# Mutating an antibody Fv against beta-hydroxyacyl-ACP dehydratase

The target was beta-hydroxyacyl-ACP dehydratase from Candidatus Buchananbacteria.

Target sequence: MPRRTTLDSINESLAEIVPHGSLRFVEEIRNFDLKKRTLKATLKVTKKHCDGHYPGQPIFPGLLSAEALVQAGSVLLYLLKPARYRRKSPVLVTMNGLQFKEAMRPGDLLWLEVKLTRLRWSSAQFMGRIYIYRERKIGREAVSDADRLTAAIIESWSISFLTKTDPKREN

Starting Fv: VH: QVQLVQSGAEVKKPGASVKVSCKASGYVNIFQDINWVRQAPGQGLEWIGWIRLYKPGAKYNEKFKGRVTMTRDTSISTAYMELSRLRSDDTAVYYCATAEHFMGEIDFYWGQGTLVTVSS VL: DIQMTQSPSSLSASVGDRVTITCKASQNVNKSLAWFQQKPGKAPKALIYSATNQQSGVPSRFSGSGSGTDFTLTISSLQPEDFATYYCQQSKSKQWTFGQGTKLEIK

Predicted starting complex, target first:
């Protein structure tokens, strides 16, 4: 039975919660609400994220930003159902209504928002959005939350739970 | 869920200063503004200013220019509003409040209010 | 600075009535307008955000309309618990500006 964890504890454990190595795009969990089944996370876009896409015009690939949302959903799922998450792996099954509205470039701070909309014994369904905080220079008034740009929308995605492989079965 | 918990009521004399605290718990987005709003007895809501809790940034209502200072302590997730050179017409309930944006929705969270009474 | 002019300042109505409160901004605020309900001794409670969107848990009889400079809060069938003071609030200018309030008395 996991304790209610602080943001610091969750962020220290991200590599264990989302074991994707160099493919982990969720960098920091900013907020969650277990009653509303919501989570917010961030990813700072770097030139390395855009390697080869495209030469001279680095743009973060849209499908990788969708993967970042899926990973954020996995963290939310871990928080809501930690025992199930430890025994089973979430596997993406469907993705509906994906739209990219703004190009995501090096230096952009991506704000990932996810909500769990349905939870069944064998599956879960989510929705999500990505916003960009594009800091205006000038150094006068700070950019408020209301000034962010919508970068992507996923109307829904679903996952299925797969039982994790037992190492002792590999004889 | 966000909760804003304010310091207790205060009684002050004219010419003094008051510092009201607002502790955020349950998380505040690092880009959210903590707004300060007051309400004199029988009067409407009056915006004082906002301060960001975890990043630089503040804005003040010019009506209070020179008398109000907003500060923060990020280590305890607390914003402060200090009003100096108090007058009897500064008697009011002082609120902190924030707006949290999520997927095009906006949720508002208000502190419980802090009554500041200025009397001789 | 943006000024918000709210009307009427007070209003008496009966249970079941349709009630309309208006708010006018001195400048275009797009849809950055909220409506709040406040009962005596309590902090304000949001009813409408972004001019037209109902807050979660708010009864369906509360609706908002408008964009730009002219905004309306409508209570389609007034209930006894709707006795309160109502405020509009703009947020486009990176500051919050409230209307002066409308006190709704139920008769």
């Amino acid at each position: 039975m996991p304790r209610r964890t602080t943001l610091d504890s969750i962020n220290e454990s991200l590599a264990e919660i989302v074991p994707h190595g160099s493919l982990r795009f969720v960098e920091e969990i900013r907020n969650f609400d277990l009653k509303k089944r919501t989570l917010k996370a961030t990813l700072k876009v770097t030139k390395k994220h855009c390697d080869g896409h495209y030469p001279g015009q680095p743009i973060f690939p849209g499908l990788l930003s969708a993967e970042a949302l899926v990973q954020a959903g996995s963290v939310l799922l871990y928080l809501l159902k930690p025992a199930r998450y430890r025994r089973k792996s979430p596997v993406l099954v469907t993705m509906n209504g994906l739209q990219f509205k703004e190009a995501m470039r090096p230096g952009d701070l991506l704000w990932l928002e996810v909500k769990l909309t349905r939870l069944r014994w064998s599956s879960a369904q989510f929705m999500g959005r990505i916003y960009i905080y594009r800091e205006r220079k000038i150094g006068r008034e700070a950019v408020s939350d209301a000034d962010r740009l919508t970068a992507a929308i996923i109307e829904s995605w679903s996952i299925s739970f797969l039982t994790k492989t037992d190492p002792k079965r590999e004889n | 869920q966000v909760q804003l918990v304010q310091s207790g009521a205060e009684v002050k004399k004219p010419g003094a200063s008051v510092k009201v605290s607002c502790k955020a718990s349950g998380y505040v987005n690092i880009f959210q503004d903590i707004n300060w709003v007051r309400q004199a007895p029988g009067q409407g809501l009056e915006w004082i200013g906002w301060i960001r809790l975890y990043k630089p940034g503040a804005k003040y209502n010019e009506k209070f220019k020179g008398r109000v200072t907003m500060t923060r302590d990020t280590s305890i997730s607390t914003a402060y509003m200090e009003l100096s050179r108090l007058r009897s017409d500064d008697t009011a309930v002082y609120y902190c409040a924030t707006a949290e944006h999520f997927m095009g929705e906006i949720d508002f969270y208000w502190g419980q209010g802090t009554l500041v009474t200025v009397s001789s | 600075d943006i000024q918000m002019t709210q009307s009427p300042s007070s209003l008496s109505a009966s249970v079941g009535d349709r009630v309309t409160i208006t708010c006018k901004a001195s400048q275009n605020v797009n849809k950055s307008l909220a409506w709040f309900q406040q009962k005596p001794g309590k902090a304000p409670k949001a009813l409408i955000y972004s001019a037209t969107n109902q807050q979660s848990g708010v009864p369906s009889r509360f609706s908002g309309s408008g964009s730009g400079t002219d905004f309306t809060l409508t209570i389609s069938s007034l209930q006894p618990e709707d006795f309160a003071t109502y405020y509009c609030q703009q947020s486009k200018s990176k500051q919050w500006t409230f209307g002066q309030g409308t006190k709704l008395e139920i008769k």

All structures and outcomes came from computational prediction, and nothing was measured in the lab.

## CDR-H3 and the target's strands

Round 1 tried H:F102Y, which was predicted to bind far worse than the starting design, our initial reference. (H: and L: mark the Fv's heavy and light chains, target residues have no prefix, and each chain is numbered sequentially.) H:F102 had rested against T38, K40, E113, V114 and K115, where the carbon stems of charged side chains can offer a ring a nonpolar seat. With tyrosine, the Fv could not be placed reliably. Perhaps the added hydroxyl had no room or no partner.

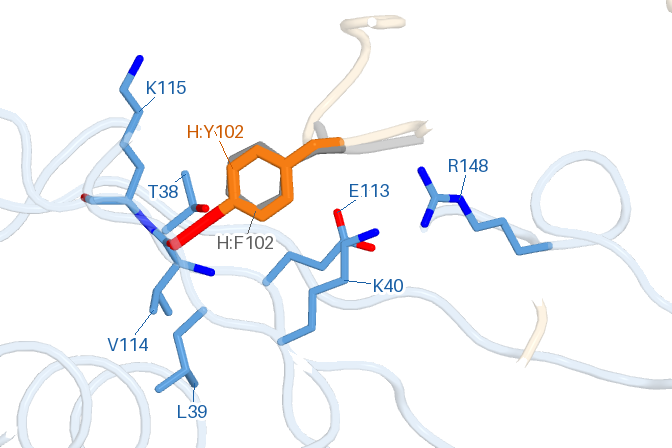
H:F102Y beside T38, K40 and E113 to K115, with the old side chain gray, the new one orange and target residues blue. These views use one predicted model apiece and draw its polar contacts as dashes; the description keeps to bonds found in a majority of the models.

In round 2, H:D107L came out behind in the prediction. The aspartate had formed a salt bridge with K36, in a target loop, and the variant had no convincing binding mode. Leucine cannot pair with a lysine's charge, which probably explains the loss.

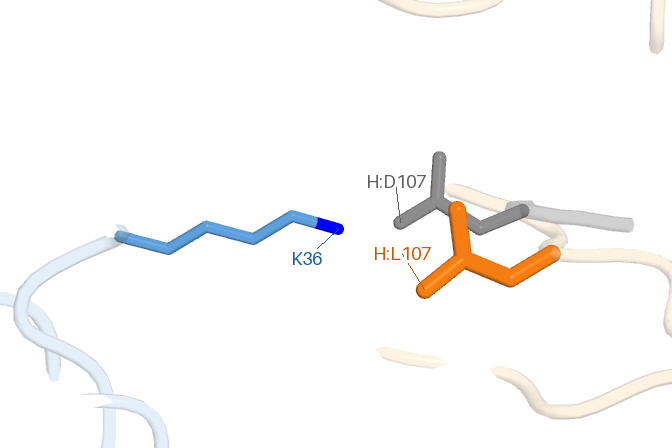
H:D107L next to target residue K36.

## CDR-H1 near S144

Round 3's H:D33G was predicted to improve binding and became the reference. The aspartate had only grazed S144, and glycine made no lasting contact. Elsewhere, H:H101 gained a hydrogen bond to D145 and packing against R148, while H:N29 left W111. Removing a negative charge near D145 may have let the neighbouring loops settle more favorably.

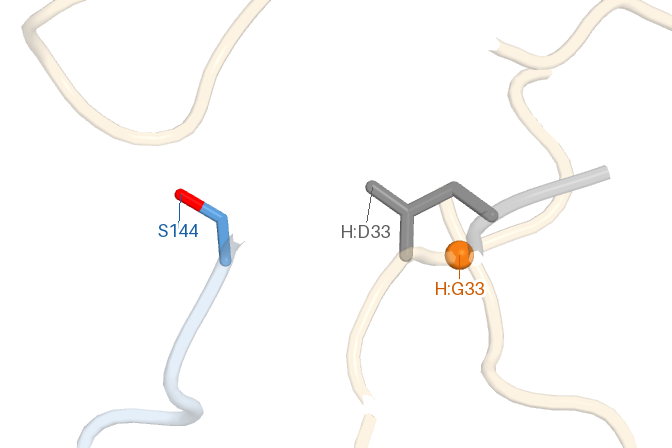
H:D33G next to target residue S144.

## Across the CDR loops

Round 4 combined H:H101V/H:F102W/H:G104R, and the modelled interaction got much weaker. H:V101 kept the backbone hydrogen bond to K40 but lacked the histidine's bond to D145. H:W102 covered much the same patch as phenylalanine. H:R104, replacing a glycine that had skimmed Y131 and R148, pressed its positive charge against R129. Repulsion, the missing bond or the larger ring could each have contributed.

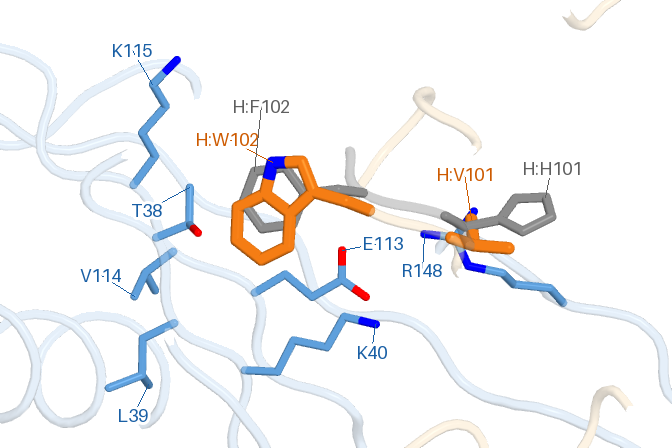
H:F102W and H:H101V with target residues including T38, K40, E113, K115 and R148.

H:F31S/H:R52I/H:F102L gave a large predicted loss in round 5. In the reference, H:F31 lay against L109, Y133, E135 and V143, H:R52 in CDR-H2 touched A142, and H:F102 occupied its usual seat. The variant yielded no trustworthy complex. Giving up two aromatic rings plausibly cost too much packing, though the mutations could not be judged separately.

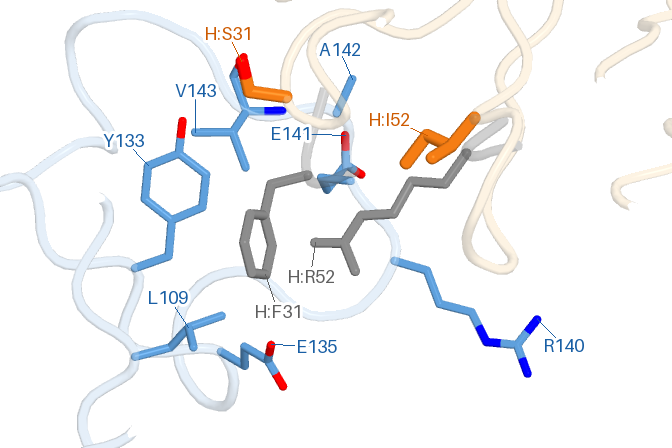
H:F31S and H:R52I with target residues L109, Y133, E135 and R140 to V143.

Round 6, H:I30L/H:W50T/H:F102Y, fell far behind in the prediction. H:I30 had only brushed R30 and W111, while H:W50 had leaned on A142. The new arrangement was too uncertain to read contacts from. Since H:F102Y had been so costly alone, it may have sufficed here, leaving little to conclude about its companions.

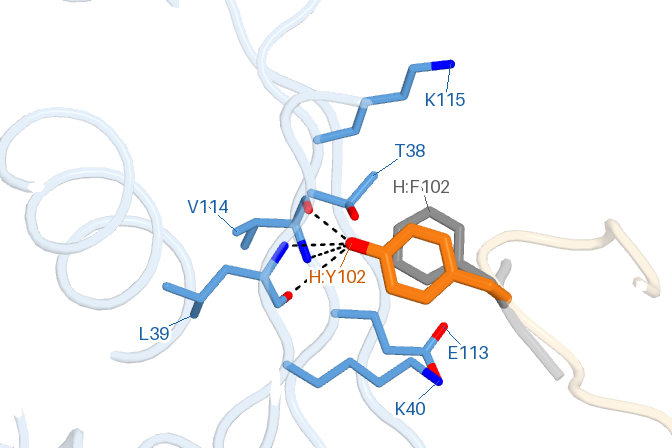
H:F102Y among target residues T38 to K40 and E113 to K115.

In round 7, H:V28L/H:H101K/L:K94R was predicted to impair binding severely. H:V28 had contacted N31, H:H101 had engaged K40, D145 and R148, and L:K94 in CDR-L3 had formed salt bridges with E141 and D147. No dependable placement emerged for the variant, so the cause stayed unresolved. Even a swap that keeps the charge, such as lysine to arginine, alters reach and hydrogen-bond geometry.

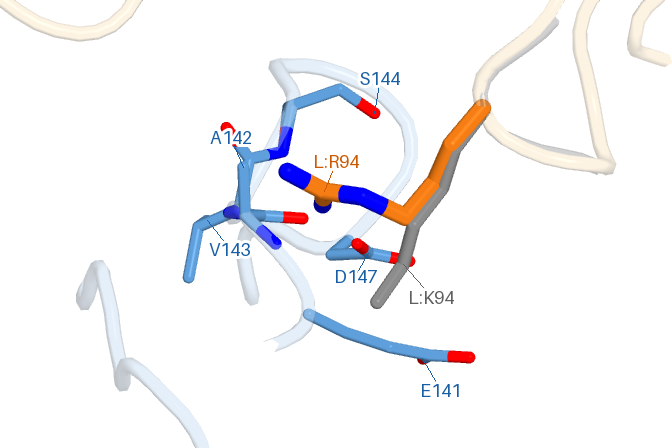
L:K94R, overlaid on the reference's pose, with target residues E141 to S144 and D147.

## CDR-H2 near A142

With H:R52H alone, in round 8, the modelled interaction weakened. Arginine had packed against A142, whereas histidine scarcely reached A142 and V143. H:F31 also lost contact with E135, although H:N29 regained W111 and H:Q32 gained a hydrogen bond to D145. A long, positive side chain probably suited this acidic neighbourhood better than a short, mostly neutral ring.

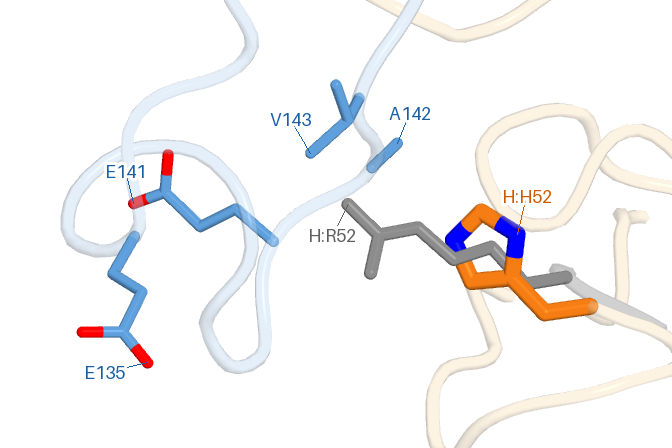
H:R52H with target residues E135 and E141 to V143.

## CDR-H3 and its neighbouring loops

Round 9 introduced H:H101R/H:G104D/L:S32N, a large predicted gain, and all three mutations were carried forward. H:R101 kept the backbone bond to K40 and turned the histidine's hydrogen bond with D145 into a salt bridge, despite lying near the positive R148. H:D104 only just met Y131, and L:N32 in CDR-L1, like the serine before it, had no stable contact.

Around them, H:M103 gained a backbone hydrogen bond to R148, H:I30 settled onto W111 and H:Q32 onto D145, while H:F31 left L109 and H:W50 left A142. The salt bridge is an attractive explanation, and an acid near R129 and R148 may also have helped, but none of these mutations was tested alone.

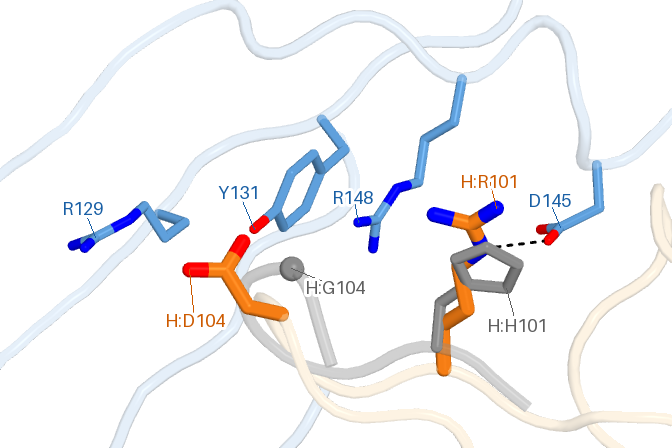
H:H101R and H:G104D with target residues R129, Y131, D145 and R148.

Against this new reference, round 10's H:V28I/H:R52K/H:F102W was predicted to bind much worse. H:I28 lost the valine's contact with N31. H:K52 exchanged the arginine's hydrogen bond to the V143 backbone for a salt bridge with E135, and H:W102 picked up L39 while losing K115. A hydrogen bond from H:N29 to D145 also disappeared. As in round 4, tryptophan may have fitted poorly, though again it came with other mutations.

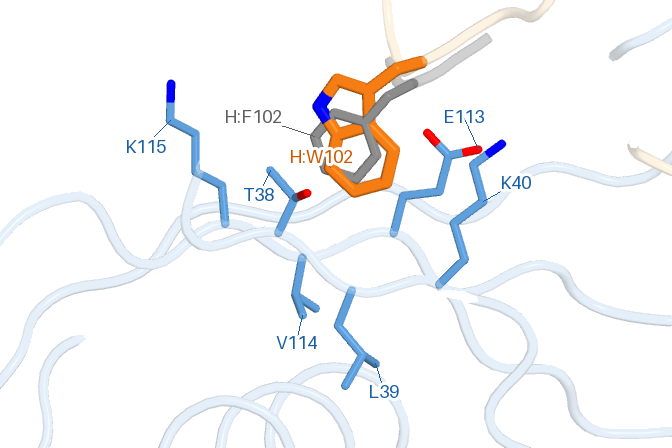
H:F102W among target residues T38 to K40 and E113 to K115.

## CDR-H1 and the surface around W111

H:N29D/H:I30P/H:G33H came out ahead in the prediction in round 11 and became the reference. H:N29 had hydrogen-bonded to D145, whereas H:D29 formed a salt bridge with K40. H:H33 now supplied a hydrogen bond to D145, where glycine had offered nothing. H:P30 stayed on W111 and may have stiffened the loop.

The Fv also shifted on the target. H:F31 moved off V143 and onto W111 and A146, H:Y27 took over N31 from H:V28, and H:Q32 left D145. Better polar pairing seems a reasonable reading, but the credit belongs to the set.

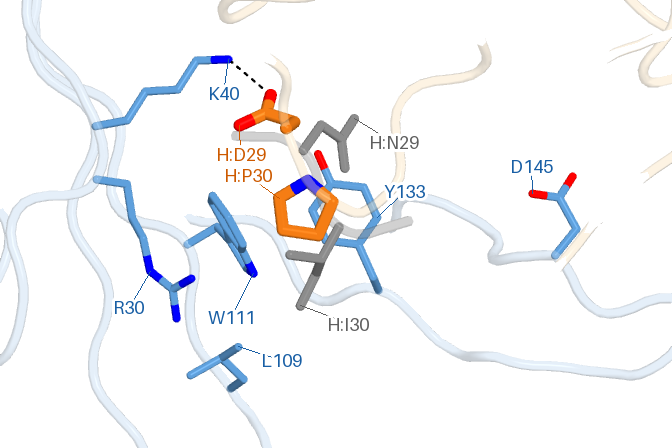
H:N29D and H:I30P with target residues including K40, W111, Y133 and D145.

Round 12's H:F31Y left predicted binding essentially unchanged and was not kept. Tyrosine lay against W111, Y133 and A146 just as phenylalanine had, suggesting that this site had room for a hydroxyl. H:R52 lost a hydrogen bond to S144 and H:K55 a salt bridge with E135, without evident net cost.

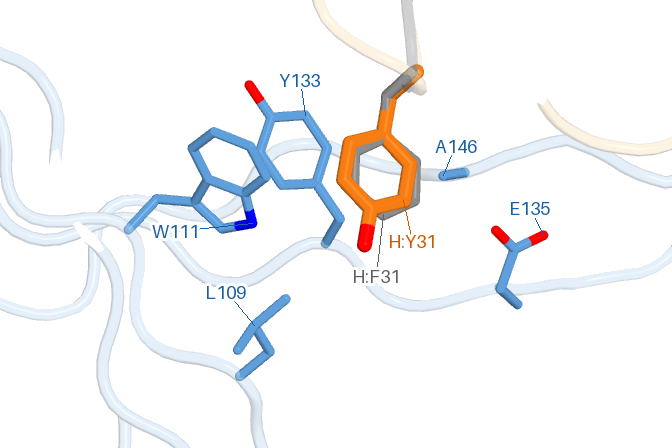
H:F31Y with target residues L109, W111, Y133, E135 and A146.

In round 13, H:Y27N/H:F31W/H:D107N made the modelled interaction far weaker. H:Y27 had covered R30 and N31, while the asparagine touched L7 and R30 and bonded to the R30 backbone. H:W31 kept the phenylalanine's partners, and H:N107 reduced the K36 salt bridge to a hydrogen bond. H:E100 gained a bond to N31, but H:W50 came away from D145 and H:R52 lost its salt bridge with E135. Neutralizing H:D107 is a plausible contributor, given round 2, though the other mutations may have mattered too.

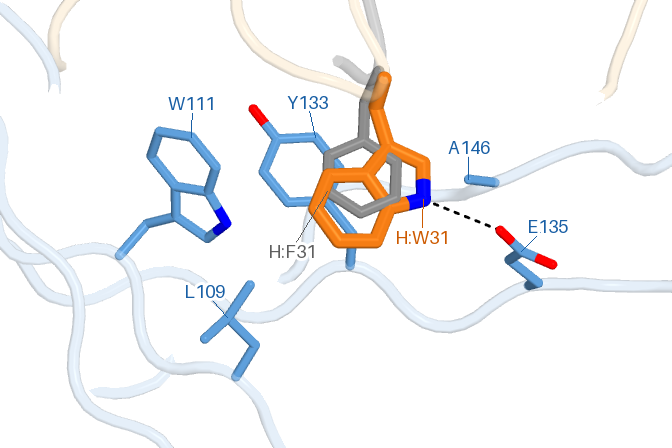
H:F31W with target residues L109, W111, Y133, E135 and A146.

## CDR-H2 near S144

Round 14 tried H:P56R, which came out level in the prediction and was not adopted. Proline and arginine both made only glancing contact with S144, although H:R52 gained a hydrogen bond to that residue's backbone. The position seemed too peripheral for this swap to matter.

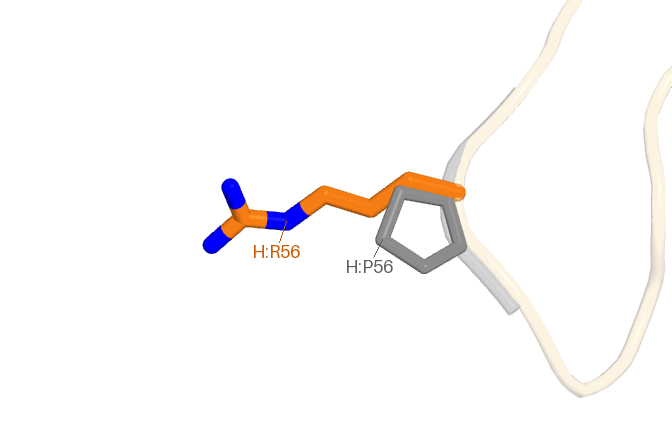
H:P56R, with no target residue close enough to be drawn.

## The whole interface

The best design was the one from round 11, predicted to bind far better than the start, with a confidently modelled interface. It carried H:N29D/H:I30P/H:D33H/H:H101R/H:G104D/L:S32N.

Final Fv: VH: QVQLVQSGAEVKKPGASVKVSCKASGYVDPFQHINWVRQAPGQGLEWIGWIRLYKPGAKYNEKFKGRVTMTRDTSISTAYMELSRLRSDDTAVYYCATAERFMDEIDFYWGQGTLVTVSS VL: DIQMTQSPSSLSASVGDRVTITCKASQNVNKNLAWFQQKPGKAPKALIYSATNQQSGVPSRFSGSGSGTDFTLTISSLQPEDFATYYCQQSKSKQWTFGQGTKLEIK

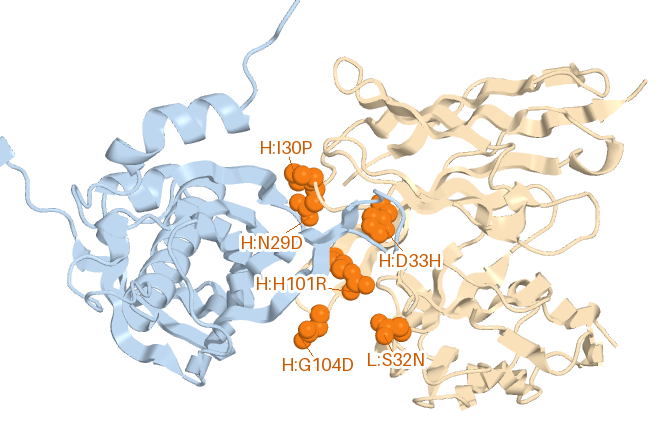
The final complex, with the target pale blue, the binder pale orange and side chains that differ from the start as orange spheres.

The predictions favored a binder that laid nonpolar CDR-H3 side chains across the target's strands. H:F102 sat on T38, K40 and E113 to K115, and every variant replacing it with tyrosine, tryptophan or leucine fell far behind, though only tyrosine was tested alone. Beside it, H:M103, never mutated, covered E113, V114 and M127 to R129 and added backbone hydrogen bonds. CDR-H1 supplied a second patch, with H:P30 on W111 and either H:F31 or H:Y31 against W111, Y133 and A146.

Around these patches, the predictions favored complementary charges. Acidic H:D107, H:D29 and H:E105 met K36, K40 and K115, respectively. Basic H:R52 and H:K55 met E135, while L:K94 paired with D145 and D147. Glycine or histidine was preferred to the original H:D33. H:R101 and H:D104 arrived with the largest predicted gain, although the arginine's salt bridge to D145 did not persist in the final model.

The clearest things to avoid, by these predictions, were replacing H:F102, removing the charge of H:D107 and shortening H:R52 to histidine. More tentatively, they also argued against placing a positive side chain beside R129.